Biochemist: The target is UPF0102 protein CLV89_10665, from Alphaproteobacteria.

Target sequence: MGQGGSERGRRAHIAGAAAEDVAIRAYLDRGYTLAETRWRCPHGEIDLILRNGAQVIFAEVKSSATRDKAAARITAGQMQRVMASASVFLDGEPQGQLTDVRLDVVLVWGVGEVEILENAYGHG

Starting minibinder sequence: MIKLLKEKKEKDYLGNPVYQKKYKVRDLKSGKEAFVNAMIFFSDKGLIVMLQNIAPKGKGEDLEVVFFEPDLDSFDDEEIKKKVKESALKFLRR

Predicted starting complex, target first:
Amino acid sequence: MGQGGSERGRRAHIAGAAAEDVAIRAYLDRGYTLAETRWRCPHGEIDLILRNGAQVIFAEVKSSATRDKAAARITAGQMQRVMASASVFLDGEPQGQLTDVRLDVVLVWGVGEVEILENAYGHG
Amino acid sequence: MIKLLKEKKEKDYLGNPVYQKKYKVRDLKSGKEAFVNAMIFFSDKGLIVMLQNIAPKGKGEDLEVVFFEPDLDSFDDEEIKKKVKESALKFLRR
């Protein structure tokens, strides 16, 4: 049994803009419409903003090689910063701060697997 | 003065309850008002209340996020309301 360089670099997985595109498609397939991507304000950046009628969904995309590794990237701190940024966006909505909102985390792993975690406020 | 404007009970992805409550708080002494978005949810450390206080500041908005962990297995509406008012008034008076 020879020794050799049997270990390779990390397994390839979808990430970055490609992971965001997968997440967007998942929402569109469920009847949501896209409002913004990588939306910035003085309080931070939100990966995706979507609409379902008058409801606005703020979504953060977490990608990794596996579902469990993607889920491990959820942090309470990031979700809190998203909510601060969200209030700036809501000033432009017809119902303002009374707009029905939802905060989601989207897990993307492997070569395009996706799961939407609704109302993901405190798990991280 | 504090007024509940809207509330909603939902579930997170694990089935735990999540409550959203939206308040308006007016400081009757100054006439200033704040909007408060309150999120109440369970974490692995128990019940968490996140308050997002929002008020006008010049041509923009002033914003503050405050957390507290009530000493309860579940929330008490009047305790939450008292904390919201206290937090918002402190925010408006700074």

Structural biologist: Every structure and outcome here reflects a computed prediction of the interface, not a measurement at the bench.

Biochemist: The first round changes the binder with Q20F. What happens?

Structural biologist: Computed binding goes down sharply. Gln20, on binder strand 2, hydrogen bonds to the backbone of target Val101. Phenylalanine cannot make that bond, which may explain the loss, but the variant cannot be placed reliably on the target, so its contacts are unknown. The starting design remains our baseline.

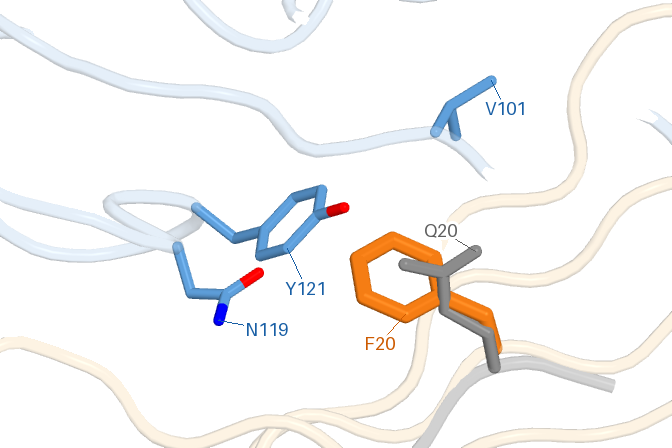
Q20F overlaid on the earlier pose near target Val101, Asn119 and Tyr121, with the old side chain gray, the new one orange and target residues blue. Throughout, dashed lines are the polar contacts of just the one model drawn; the discussion ignores those that don't recur across predictions.

Biochemist: What about D12G, on strand 1?

Structural biologist: It underperforms in silico and is dropped. Binder Asp12 rests against target Asn119, whereas glycine only grazes Glu118 and Asn119. Binder Lys8 also stops packing against target Asp100. Removing the side chain probably costs contact surface and may loosen the strand.

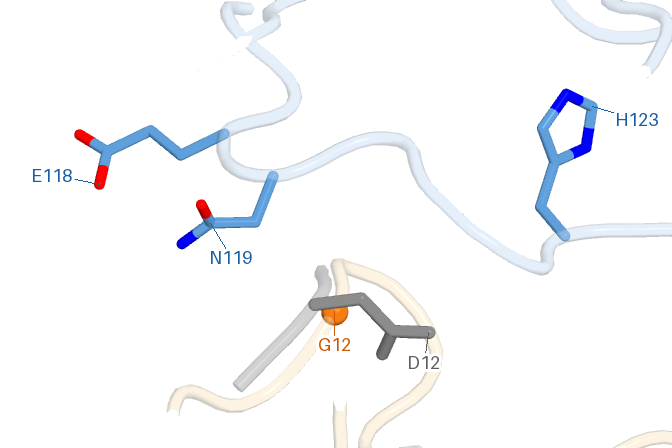
D12G beside target Glu118, Asn119 and His123.

Biochemist: And F67P, on strand 5?

Structural biologist: Computed binding goes up, making this the baseline. Binder Phe67 lies against target Gln80, while proline makes no lasting contact. However, binder Val65 now meets Gln80, and binder Met50 reaches target Met79. Losing the bulky ring may let these neighbours settle closer.

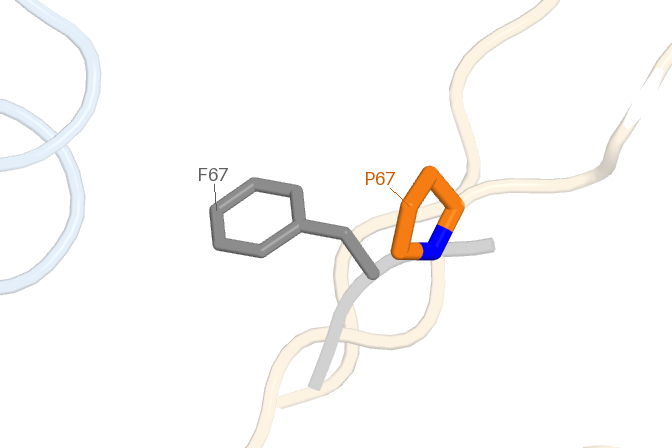
F67P, with the old binder overlaid on the new pose.

Biochemist: How does L63I do, on the same strand?

Structural biologist: Computed binding is essentially unchanged, so the baseline keeps leucine. Both of these similarly sized hydrophobic side chains just brush target Ala84. Binder Met50 loses its contact with target Met79, at no evident cost.

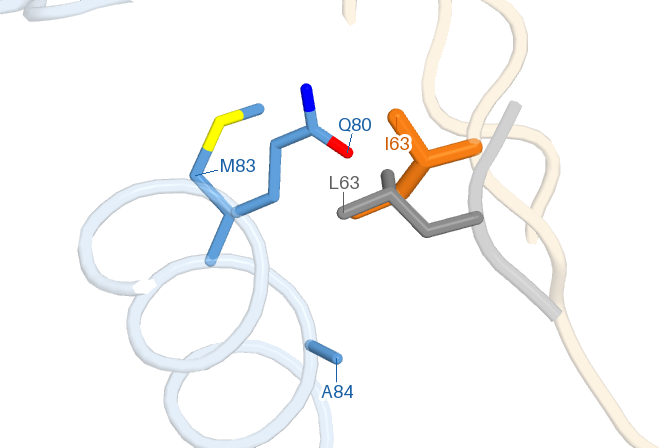
L63I near target Gln80, Met83 and Ala84.

Biochemist: What comes of D12N+Y13F+D44Y+E61N?

Structural biologist: The combination underperforms in silico and is set aside. In a binder loop, Phe13 preserves tyrosine's packing against target Leu117 and Ala120 and its backbone bond with Glu118, but lacks the hydroxyl for the hydrogen bond to His123. Binder Asn12 still meets target Asn119, and Tyr44 loses a faint loop contact with target Gly122. Binder Asn61 trades a glancing contact with target His43 for a hydrogen bond to Ser87. The missing hydroxyl is a plausible cause, though it is never changed alone.

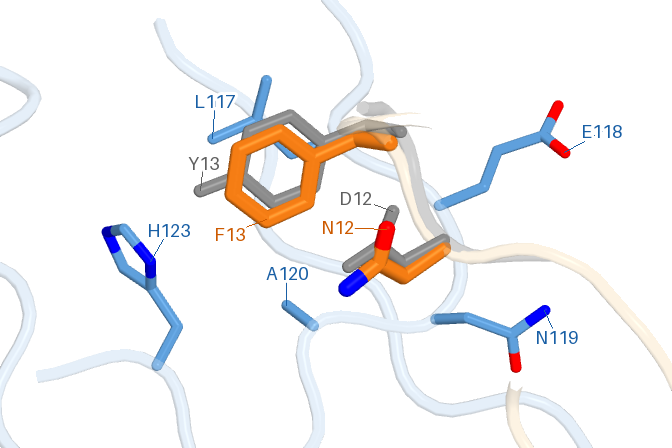
Y13F and D12N with target Leu117, Glu118, Asn119, Ala120 and His123.

Biochemist: And Q52G+P56K+L63I?

Structural biologist: This outperforms the baseline in silico and replaces it. On binder strand 4, Gly52 gives up glutamine's packing and hydrogen bond with target Met83, and position 56 has no stable contact before or after. The pose shifts, and binder Ile63 now lies against target Val88 and Asp91. Binder Lys22 and Asn53 gain hydrogen bonds to the target backbone at Thr99 and Met83, respectively, while binder Leu51 takes over from Met50 at target Gln80. Since L63I alone is neutral, the gain probably needs at least one of its companions.

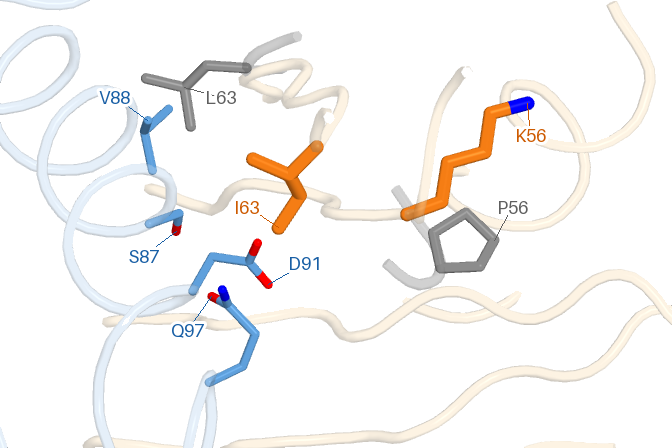
L63I and P56K near target Ser87, Val88, Asp91 and Gln97, with the old binder overlaid on the new pose.

Biochemist: What does N37Y do, on strand 3?

Structural biologist: Computed binding goes down, so Asn37 stays. Its hydrogen bond to target Gln97 gives way to tyrosine packing against Val101, and the pose moves. New contacts form, including binder Gln20 bonding to target Tyr121, but binder Leu51, Asn53 and Ala55 each lose an interaction. The ring may be too large for the previous arrangement.

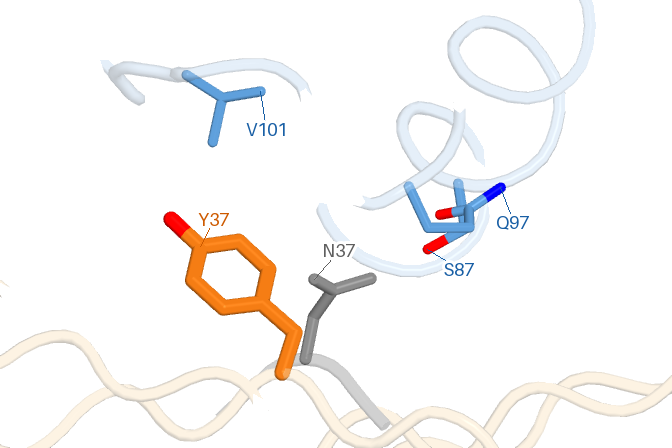
N37Y among target Ser87, Gln97 and Val101.

Biochemist: And F42Y, further along that strand?

Structural biologist: It underperforms badly in silico and is discarded. Neither ring makes a sustained contact with the target. A salt bridge between binder Lys57 and target Asp91 disappears, but the contacts do not explain how an added hydroxyl costs so much.

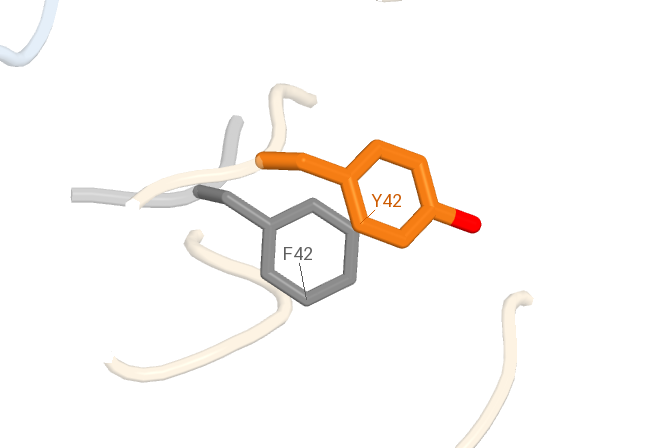
F42Y on the binder.

Biochemist: How does N53W fare, on strand 4?

Structural biologist: Computed binding falls, and the baseline stands. Binder Asn53 hydrogen bonds to target Ser87 and the backbone of Met83. Tryptophan packs against both and still bonds to Ser87, but the backbone bond goes, as does binder Pro67's contact with target Gln80. The extra surface apparently does not compensate.

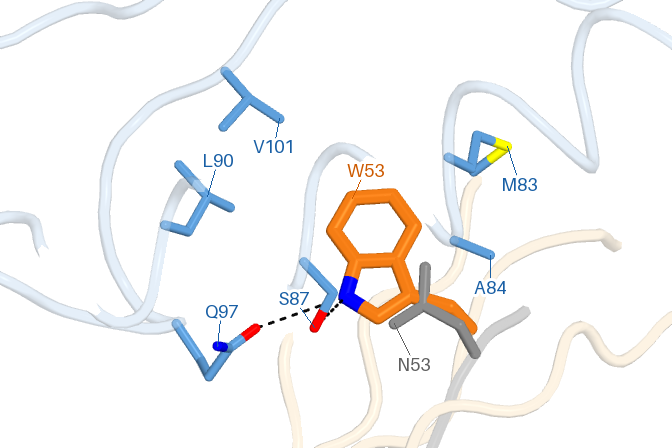
N53W with target Met83, Ala84, Ser87 and nearby residues.

Biochemist: What about F35L+M39L+L51D+V65D?

Structural biologist: Computed binding drops steeply, and none is kept. The binder's new leucines preserve contacts with target Gln97, Met83 and Tyr121, while Asp51 swaps packing for a hydrogen bond to target Gln80. Binder Val65 sits against target His43, Ala84 and Ser87, with a backbone bond to His43, but Asp65 hardly reaches Ala84. The binder's Lys57 salt bridge goes too. Burying carboxylates means stripping away their water, so the aspartates are reasonable suspects, though neither is isolated.

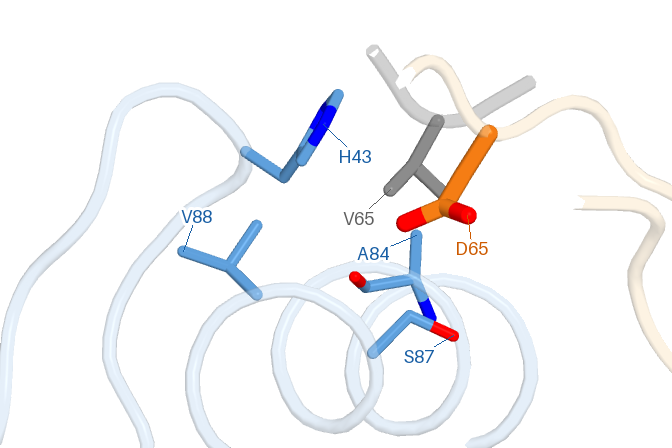
V65D near target His43, Ala84, Ser87 and Val88.

Biochemist: And the round with K22Q+M39L+I63G?

Structural biologist: It underperforms by a wide margin in silico, leaving the baseline in place. Binder Gly63 loses isoleucine's packing against target Val88 and Asp91. On strand 2, Gln22 bonds to the target backbone at Leu98 and Thr99 instead of Gln97 and Thr99. Binder Leu39 keeps target Tyr121 but exchanges Met83 for Leu103. Binder Lys6, Phe35 and Lys57 also lose contacts, so the damage may have several sources.

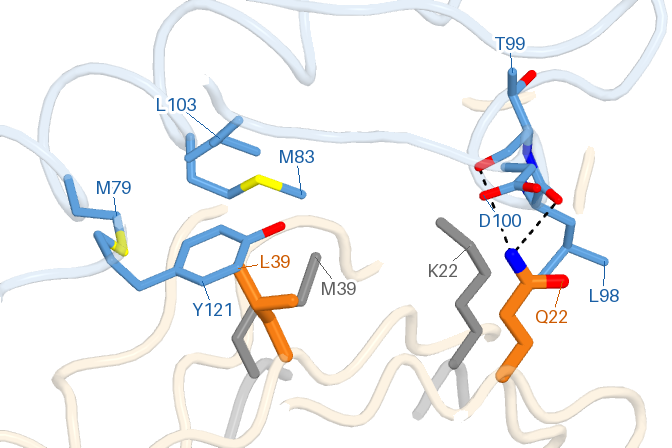
K22Q and M39L with target Met83, Leu98, Thr99, Leu103 and Tyr121.

Biochemist: What happens with K22Y+F35S+F41A+L51M?

Structural biologist: Computed binding goes far down, and the set is rejected. Binder Tyr22 still touches target Leu98 but loses lysine's bonds to the target backbone. On strand 3, Ala41 no longer covers target Tyr121 and Gly122 as phenylalanine does. Binder Ser35 retains target Gln97, and Met51 extends from target Gln80 to Met79, Met83 and Tyr121. The losses at 22 and 41 plausibly outweigh that broader packing.

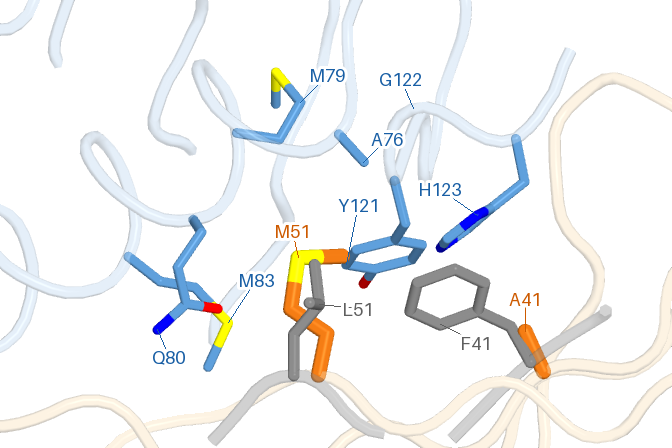
L51M and F41A near target Met79, Gln80, Met83, Tyr121 and Gly122.

Biochemist: Back at position 37, how does N37H do?

Structural biologist: Computed binding holds about level, and the baseline keeps asparagine. Histidine loses the hydrogen bond to target Gln97 and only skims Met83 and Val101. That bond therefore looks dispensable, suggesting that tyrosine's problem here is its bulk or the accompanying shift.

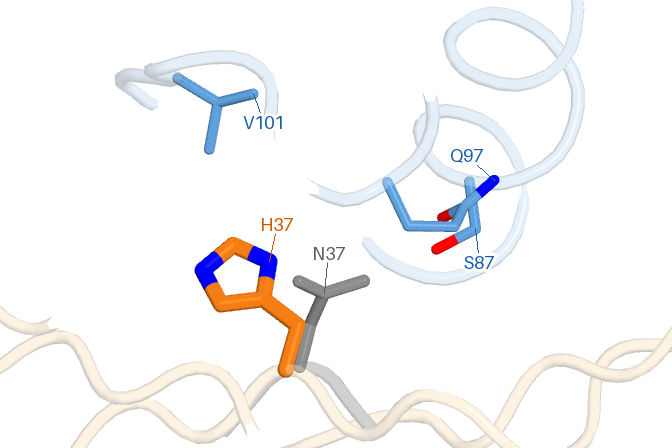
N37H beside target Ser87, Gln97 and Val101.

Biochemist: And M39V+I48T+E61L+F68L?

Structural biologist: Together they outperform in silico and become the baseline. On strand 5, binder Glu61 scarcely contacts target Asp91, whereas leucine packs against it. Binder Val39 keeps target Tyr121 but releases Met83, Leu68 loses a backbone bond to target Gln80, and position 48 stays out of steady contact. Binder Met50 regains target Gln80 and Met83, and Lys8 packs against target Asp100 again, although binder Lys22, Leu51 and Asn53 each lose an interaction. Removing a negative charge near Asp91 could help, but the credit belongs to the group.

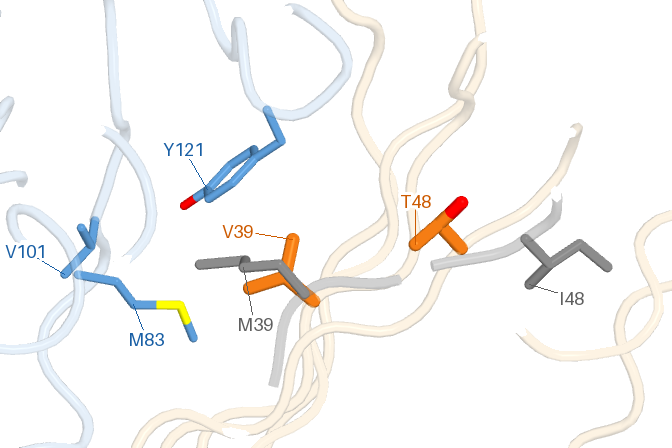
M39V and I48T with target Met83, Val101 and Tyr121.

Biochemist: What does G52W+L61N+P67T give?

Structural biologist: Computed binding goes down, so these are not carried forward. Binder Trp52 adds packing against target Met83 and Val101, where glycine offers almost nothing. Binder Asn61 and Thr67 replace packing with hydrogen bonds to target Asp91 and Gln80, respectively, and binder Met50 loses Gln80. Surface hydrogen bonds compete with water and may not repay the lost packing, though tryptophan's bulk could also contribute.

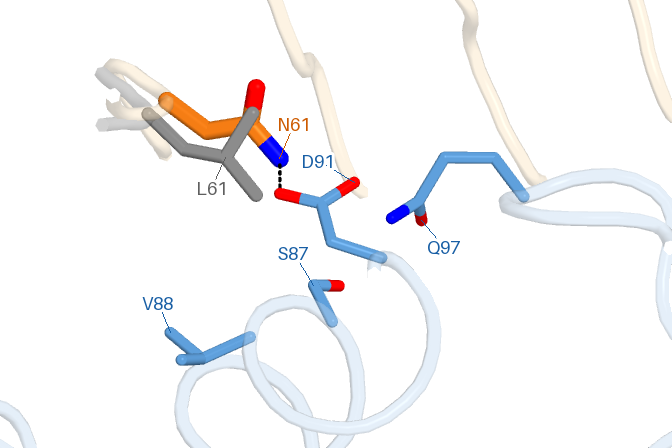
L61N near target Ser87, Val88, Asp91 and Gln97.

Biochemist: How about K6Q, on strand 1?

Structural biologist: It underperforms in silico, so lysine stays. Both side chains hydrogen bond to the backbone of target Leu98. Elsewhere, binder Lys22 gains a bond to target Thr99 and binder Pro67 loses target Gln80. Losing a positive charge near target Asp100 might matter, but the contacts give no clear explanation.

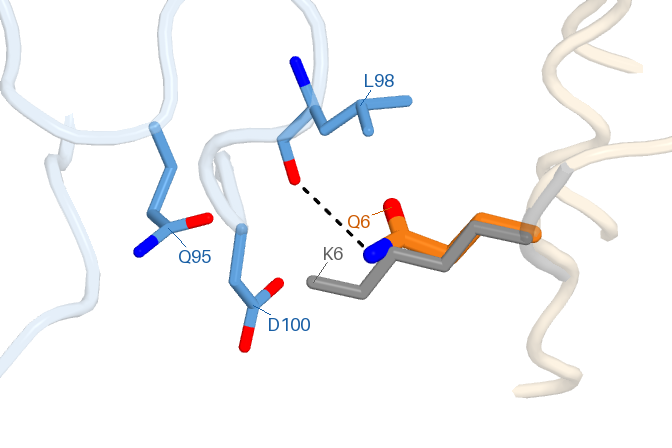
K6Q beside target Gln95, Leu98 and Asp100.

Biochemist: Which design comes out best overall?

Structural biologist: The one carrying F67P, Q52G+P56K+L63I and M39V+I48T+E61L+F68L. It far outperforms the starting design in silico, and its interface is predicted with confidence.

Final sequence: MIKLLKEKKEKDYLGNPVYQKKYKVRDLKSGKEAFVNAVIFFSDKGLTVMLGNIAKKGKGLDIEVVPLEPDLDSFDDEEIKKKVKESALKFLRR

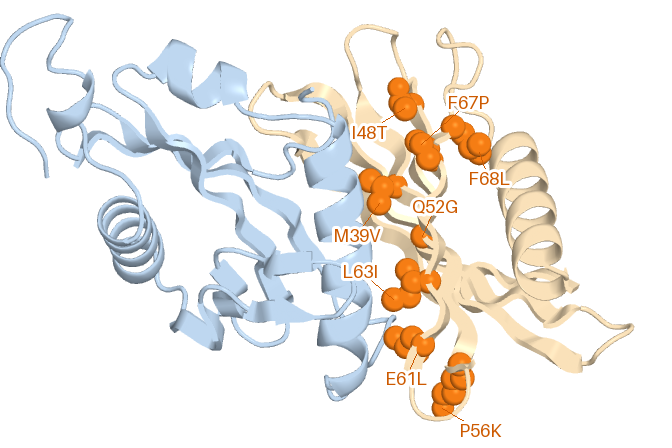
The whole final complex, with the target pale blue, the binder pale orange and side chains that differ from the start as orange spheres.

Biochemist: So what does this target want from a binder?

Structural biologist: The predictions favor a sheet that covers three areas. Along target Gln97 to Val101, they favor long polar side chains: binder Lys6, Gln20 and Lys22 donate hydrogen bonds to the backbone, and Lys8 pairs with target Asp100. Along target Leu117 to His123, they favor binder Glu10 and Asp12 at target Asn119, aromatic rings at binder Tyr13 and Phe41, and compact valines at binder positions 18 and 39 against target Tyr121. On the target helix from Gln80 to Asp91, they favor nonpolar packing from binder Met50, Ile54, Leu61, Ile63, Val65 and Pro67.

They disfavor large aromatics at binder positions 20, 37 and 53, glycine at 12, glutamine at 6 and, for unclear reasons, tyrosine at 42. Less certainly, because those changes come in groups, they argue against acidic residues facing the helix and against stripping the side chains at 41 or 63. Preserving backbone hydrogen bonds and snug packing generally does more for predicted binding here than adding bulk.